Client: What is the target?

Consultant: It is an SseB-like protein from Streptomyces, annotated as a type III secretion system protein. The sequence may cover just one domain.

Client: Here is the target sequence: MQTTPQGDPVWTPQDQRLPADLVERVSRVLRHVGLPLAHENDDVGVFLTRGDGQPMNAPEPADHVALSWHTPPALFDAADQEGGGGPTARLMCAVDDAMEATLREVLAAAGLHVAPHPATETLAVWPAPPR
And the starting design, an 84-residue minibinder: SERLAWLKKKLKRLIPELIYLGKLTEEMREELIKLAEDLMEVAKSEELREAAEELKEIVKKAKPEDFRKVLAVQFEIKKAIKND

Structure prediction before any mutation:
Amino acid sequence: MQTTPQGDPVWTPQDQRLPADLVERVSRVLRHVGLPLAHENDDVGVFLTRGDGQPMNAPEPADHVALSWHTPPALFDAADQEGGGGPTARLMCAVDDAMEATLREVLAAAGLHVAPHPATETLAVWPAPPR
Amino acid sequence: SERLAWLKKKLKRLIPELIYLGKLTEEMREELIKLAEDLMEVAKSEELREAAEELKEIVKKAKPEDFRKVLAVQFEIKKAIKND
Repeated sequence: MQTTPQGDPVWTPQDQRLPADLVERVSRVLRHVGLPLAHENDDVGVFLTRGDGQPMNAPEPADHVALSWHTPPALFDAADQEGGGGPTARLMCAVDDAMEATLREVLAAAGLHVAPHPATETLAVWPAPPR
Repeated sequence: SERLAWLKKKLKRLIPELIYLGKLTEEMREELIKLAEDLMEVAKSEELREAAEELKEIVKKAKPEDFRKVLAVQFEIKKAIKND
């Protein structure tokens, strides 16, 4: 079991039953184009999760990898302190939208199938388009 | 509204973090209760108010291992936000 520096348990892609080859392929593409990966909740970058509405310890392996863009926690906290209608919240919404659009375009250009997951509408990646 | 759009983004961030942690921590409980209260404050429809109230009640009563109950209500909130 992996933990944070503070000793909190975390769920790795392996713990979430993500397909190892897909995780590696996505990670290589992201590193190649210079997009950072987030490995812990507080990291900045692309965070890889199961994101299909199943528990992370579900018995069935995922066929996909879900993606999200993580901003610095201080930025999130500032937006929240403004109450959600302020300039920081607008900036975060704009960044989230822009980075999701970027991830969709980059990973599709790399030959991956990128779409909202049907169960959650979270952006997700498959190795090939569904038949 | 801009506030509702932010609350939708906040939900989009907090639910996956809950899934990643695999338990309902006290910090996450507080965040989700505040989210539910903010949603009730901005809701125009009874559908959104009821879904937010259900989230609040589930989160208040849930044990840390019951985080899956929180996940079950998220889809109703996402649907209600689209209709609000």
What is the site like?

Consultant: The target offers a helical face, where Phe76, Ala89 and Met92 lie among acidic residues such as Asp80, Asp96 and Asp97. Next come strand residues Phe47 and His70, and loops bearing Trp11, Asn41, Met56 and Thr120. The binder engages it mainly through helices 1 and 4. All the structures and binding changes here are computed by a model that assesses predicted interfaces, and none is measured.

Client: What does Lys10Glu do to the starting binder?

Consultant: It is predicted to destabilize the complex. Lys10 lies against the target's Phe76 and forms a salt bridge with its Asp80, whereas the mutant has no reliable docked position. Putting a carboxylate beside Asp80 probably turns attraction into repulsion. The starting design remains the running best.

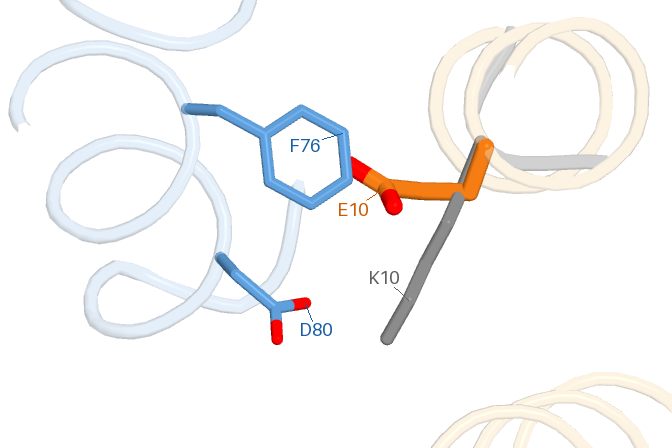
Lys10Glu, overlaid on the earlier pose near Phe76 and Asp80, with the old side chain gray, the new one orange and target residues blue. These views use one predicted model apiece and draw its polar contacts as dashes; some don't hold up in repeat predictions, and the text doesn't count them.

Client: How about Leu21Gln?

Consultant: It ranks about level. Leu21, on helix 1, has a backbone hydrogen bond to the target's Trp11, and glutamine only grazes that residue. The contact seems to count for little, and the mutation is not kept.

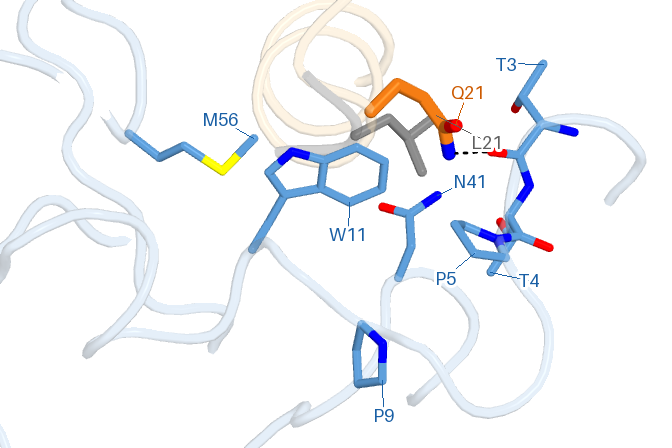
Leu21Gln, with target residues including Pro9, Trp11 and Asn41.

Client: What happens with Pro16Phe?

Consultant: The modelled interface improves. Proline has no consistent partner, while phenylalanine nestles against the target's Glu40, Asn41, Phe47 and His70. The ring probably fills vacant space, and removing a proline may also suit helix 1. Nearby, the binder's Arg13 gives up a hydrogen bond to the target's Asn41 and gains bonds to His70 and Thr71. This mutant becomes the running best.

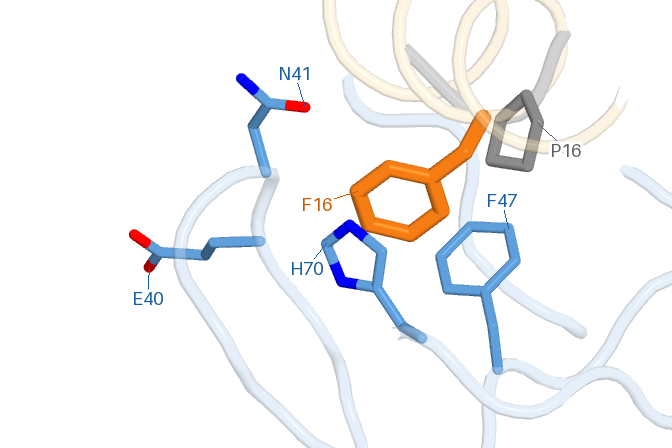
Pro16Phe, with the old binder overlaid on the new pose beside the target's Glu40, Asn41, Phe47 and His70.

Client: And Gly22Tyr on that background?

Consultant: The prediction hardly moves. This loop glycine only brushes the target's Pro9, and tyrosine reaches its Trp11. Meanwhile the binder's Phe75 loses touch with the target's Gly51, so gains and losses may cancel. Gly22 stays.

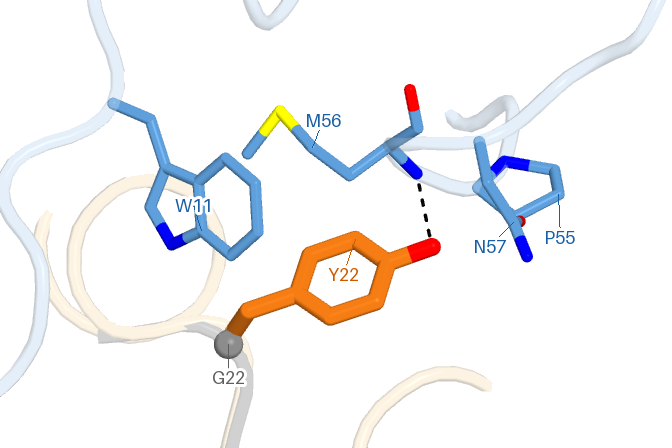
Gly22Tyr, with the old binder overlaid on the new pose near the target's Trp11, Pro55, Met56 and Asn57.

Client: What does Phe16Leu give?

Consultant: It comes out roughly even. Leucine keeps the contact with the target's Phe47 and picks up Ser68, letting go of Glu40, Asn41 and His70. That suggests the position needs hydrophobic bulk, which need not be aromatic. The running best retains Phe16.

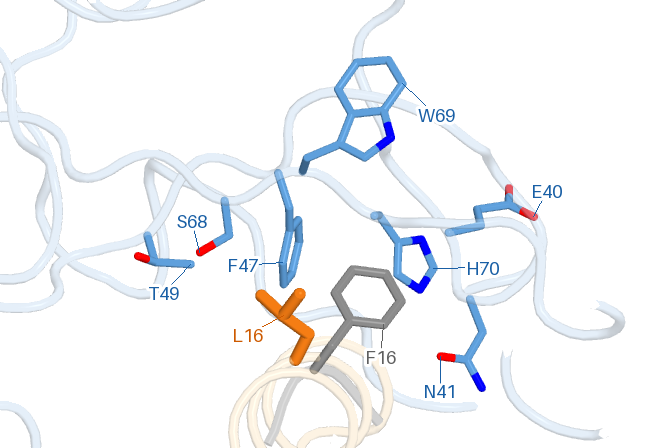
Phe16Leu, with target residues including Phe47, Ser68 and His70.

Client: Over on helix 4, what about Lys79Ala?

Consultant: The ranking is essentially unchanged. Lysine skims the target's Pro118 and Ala119, and alanine has no lasting contact, so there is apparently little to lose. The mutation is left out.

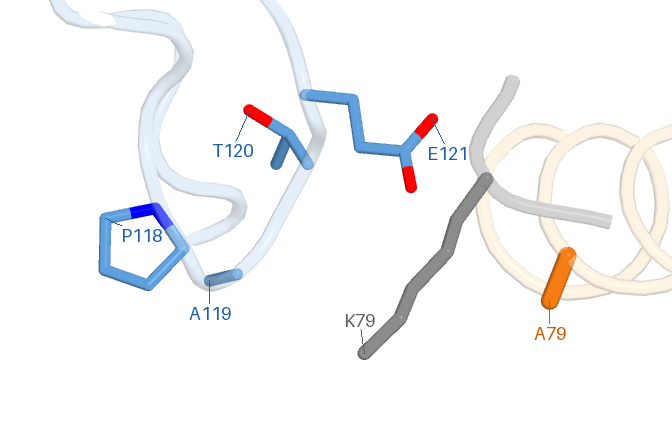
Lys79Ala beside the target's Pro118, Ala119, Thr120 and Glu121.

Client: And Lys78Arg?

Consultant: It is predicted to leave the complex about as stable as before. In this pose lysine only grazes the target's Thr120, Glu121 and Thr122, while arginine hydrogen-bonds to Thr122. Such a bond may do little more than replace one to water. Lys78 stays.

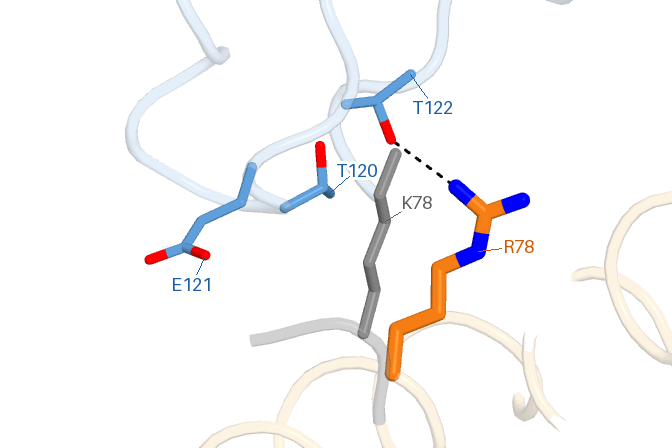
Lys78Arg beside the target's Thr120, Glu121 and Thr122.

Client: How does Trp6Phe fare?

Consultant: It comes out ahead in the prediction. Both rings sit among the target's Phe76, Ala79, Asp80, Gly84, Ala89 and Met92. With phenylalanine, though, the binder's Arg3 reaches the target's Gly84 and hydrogen-bonds to the Gly83 backbone, and its Lys9 meets the target's Met92. The smaller ring may let helix 1 settle more snugly. This is now the running best.

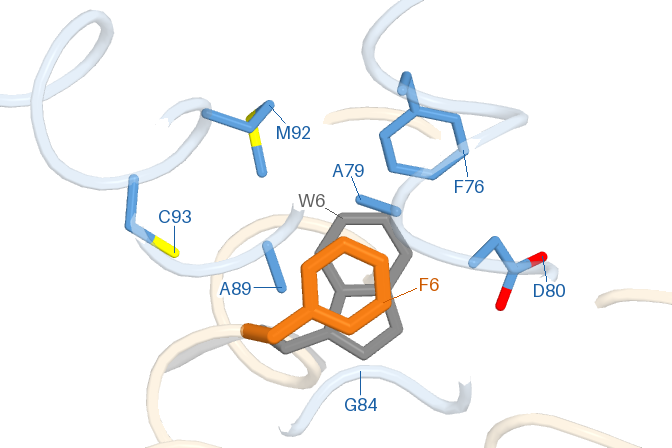
Trp6Phe among target residues including Phe76, Ala79, Ala89 and Met92.

Client: What about Ile19Glu + Ala80Leu?

Consultant: The pair ranks higher. Isoleucine rests on the target's Met56, whereas glutamate lies against Pro55 and makes a main-chain hydrogen bond with Met56. The binder's Tyr20 also gains a bond to the target's Pro9 backbone and contact with Trp11, although Arg13 loses its bonds to the target's His70 and Thr71. Binder position 80 has no regular partner either way. A better fit against the loops is plausible, but neither mutation is tested alone. Both join the running best.

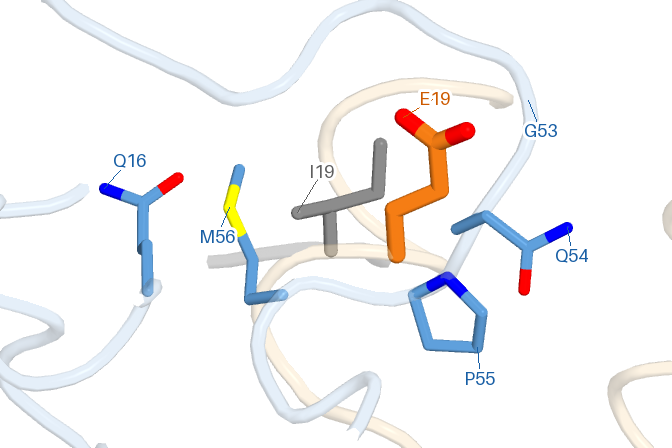
Ile19Glu near target residues including Gly53, Pro55 and Met56.

Client: What is the result for Lys9Phe + Tyr20Glu?

Consultant: The modelled interface deteriorates sharply. Phenylalanine keeps Lys9's packing against the target's Met92, Cys93 and Asp96, but cannot form its salt bridges to Asp96 and Asp97. Glu20 still touches the target's Trp11 and Met56 and hydrogen-bonds to Asn41, yet loses tyrosine's hold on Pro9. Lost charge pairing, lost aromatic packing or both could be responsible. Neither mutation is kept.

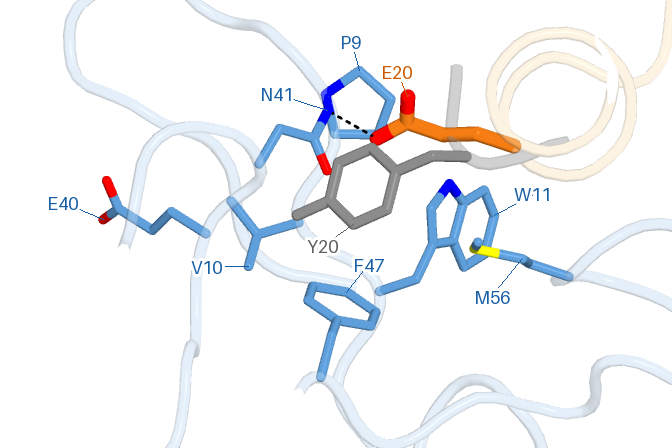
Tyr20Glu among target residues including Pro9, Trp11, Asn41 and Met56.

Client: And Arg13Tyr + Asp84Glu?

Consultant: This mutant ranks about the same as the running best. Arg13 lies against the target's His70 and Phe76. Tyrosine keeps Phe76 and hydrogen-bonds to Asp96 and the Thr71 backbone, but the binder's Arg3 loses its bond to the target's Gly83, so this may be an even trade. Binder position 84, in a loop, makes no sustained contact with either side chain. Both mutations are set aside.

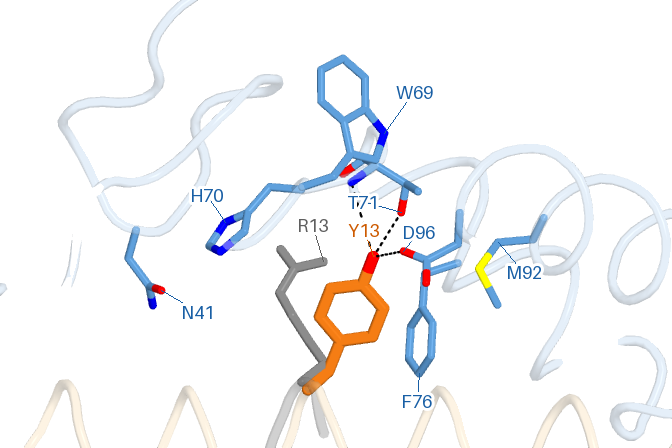
Arg13Tyr with target residues including His70, Thr71, Phe76 and Asp96.

Client: What do you make of Ala5Trp + Lys12Leu?

Consultant: It falls far behind in the prediction. Tryptophan, like alanine, scarcely reaches the target's Cys93. Leucine gives up Lys12's salt bridges to the target's Asp96 and Glu100 and finds nothing in return. That loss is the likelier cause, though the bulky tryptophan cannot be ruled out. The running best stands.

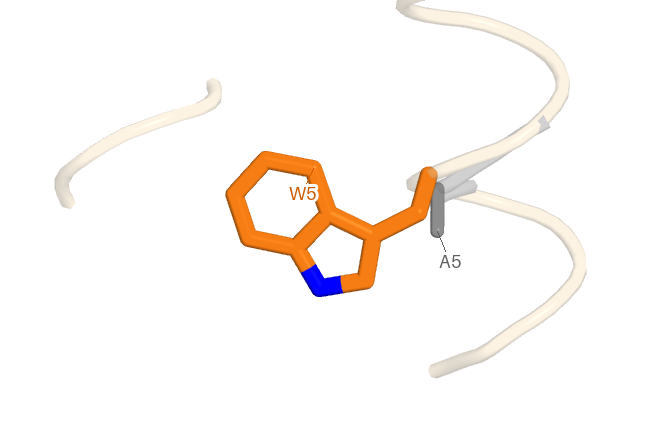
Ala5Trp, with no target residue near enough to be drawn.

Client: How does Glu17Gln + Leu21Arg do?

Consultant: Together they are predicted to stabilize the complex. Glu17 only brushes the target's Asn41, while glutamine hydrogen-bonds to it. Leu21 rests on the target's Asp8 and Pro9, and arginine forms a salt bridge with Asp8. The binder's Tyr20 also gains contact with the target's Phe47. Both mutations make the binder more positive, which should suit this acidic surface, but their shares cannot be separated. The pair is carried into the running best.

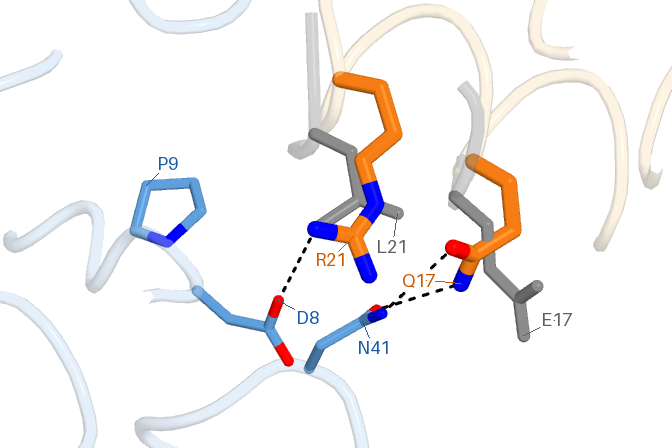
Leu21Arg and Glu17Gln beside the target's Asp8, Pro9 and Asn41.

Client: What about Val73Gln?

Consultant: The modelled interface is neither better nor worse to speak of. Neither side chain at this helix 4 position engages the target consistently, and a new bond from the binder's Tyr20 to the target's Asn41 backbone brings no evident benefit. Val73 stays.

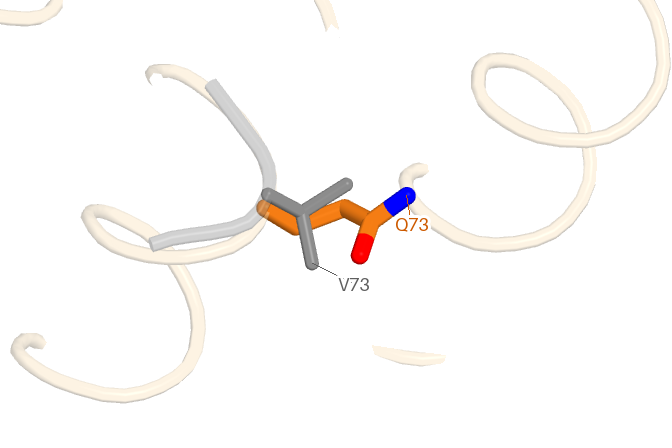
Val73Gln, with no target residue within drawing range.

Client: And Arg13Phe + Lys78Gln?

Consultant: That mutant ranks much lower. Phe13 keeps arginine's contact with the target's Phe76 and adds His70 and Pro73. Gln78 keeps lysine's bond to the target's Thr120 backbone and adds one to Thr122. These local contacts do not explain the drop. Elsewhere, the binder's Arg3 loses its hold on the target's Gly83 and Gly84. Removing two positive charges may matter, though the earlier mutant with Tyr13 lacks one of them and holds level. Neither mutation is adopted.

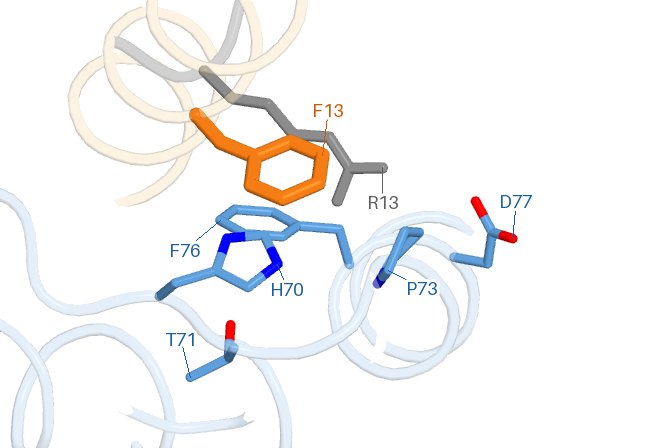
Arg13Phe with target residues including His70, Pro73 and Phe76.

Client: What does Lys23Val change?

Consultant: Very little in the ranking. This loop position has no persistent target contact as lysine or valine, so its charge seems dispensable. The running best keeps Lys23.

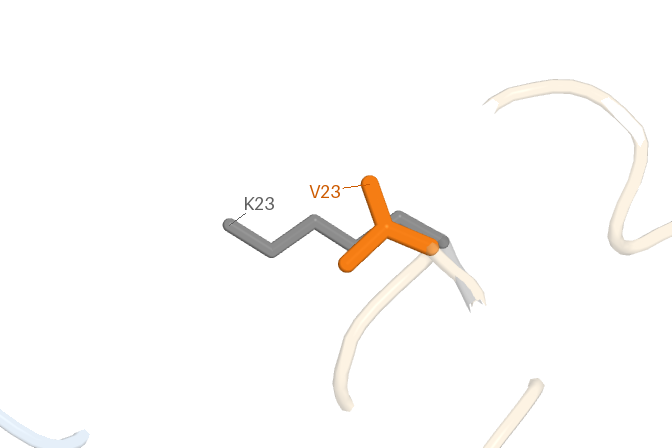
Lys23Val, with no target residue close enough to show.

Client: How about Arg68Glu + Leu71Ala?

Consultant: It comes out behind in the prediction. Arg68 packs against the target's Pro55, which glutamate hardly reaches, and alanine loses Leu71's glancing contact with the target's Gly53. Looser packing of helix 4 or the added negative charge could account for it. Neither mutation is retained.

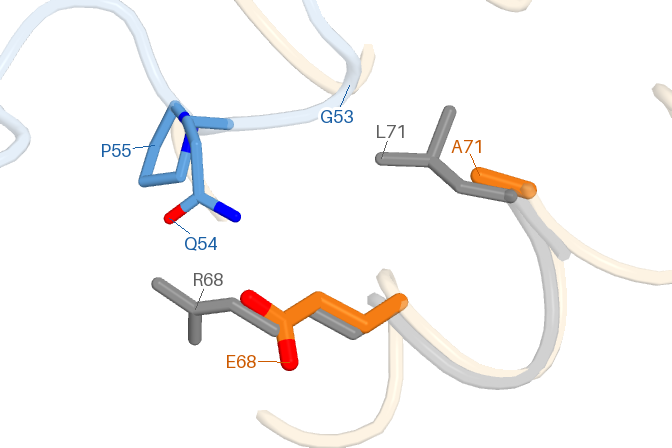
Arg68Glu and Leu71Ala near the target's Gly53, Gln54 and Pro55.

Client: So which design is best overall?

Consultant: The one carrying Trp6Phe + Pro16Phe + Glu17Gln + Ile19Glu + Leu21Arg + Ala80Leu. It ranks far higher than the start, and its interface is predicted with confidence. Its sequence is: SERLAFLKKKLKRLIFQLEYRGKLTEEMREELIKLAEDLMEVAKSEELREAAEELKEIVKKAKPEDFRKVLAVQFEIKKLIKND

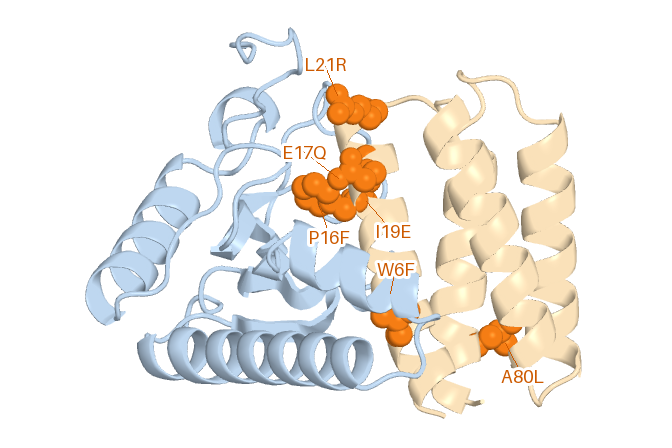
The final complex, with the target pale blue, the binder pale orange and side chains that differ from the start shown as orange spheres.

Client: What does this target want from a binder?

Consultant: The predictions favor a helix 1 that combines hydrophobic anchors with positive charges. Binder position 6 does better with phenylalanine than tryptophan in the patch around the target's Phe76 and Met92. Position 16 suits phenylalanine or leucine against the target's Phe47, and Tyr20 spans the target's Pro9, Trp11 and Met56.

They also favor lysine at binder position 10, facing the target's Asp80, and probably at 9 and 12, facing its Asp96. At the target's loops, the binder's Gln17 bonds to Asn41, Glu19 to the Gly53 and Met56 backbone, and Arg21 to Asp8. Helix 4 lends support, with Phe67 and Arg68 on the target's Pro55, and Phe75 and Lys78 at its Thr120. Evidence from paired mutations, including those at 9, 12, 17, 19, 20, 21 and 68, is less certain.

The predictions argue against an acid at binder position 10 and, more tentatively, against acids at 20 or 68 or hydrophobic replacements for the salt-bridging lysines. They also give no reason to chase extra contacts at the rim, where new ones at positions 22 and 78 bring no modelled gain.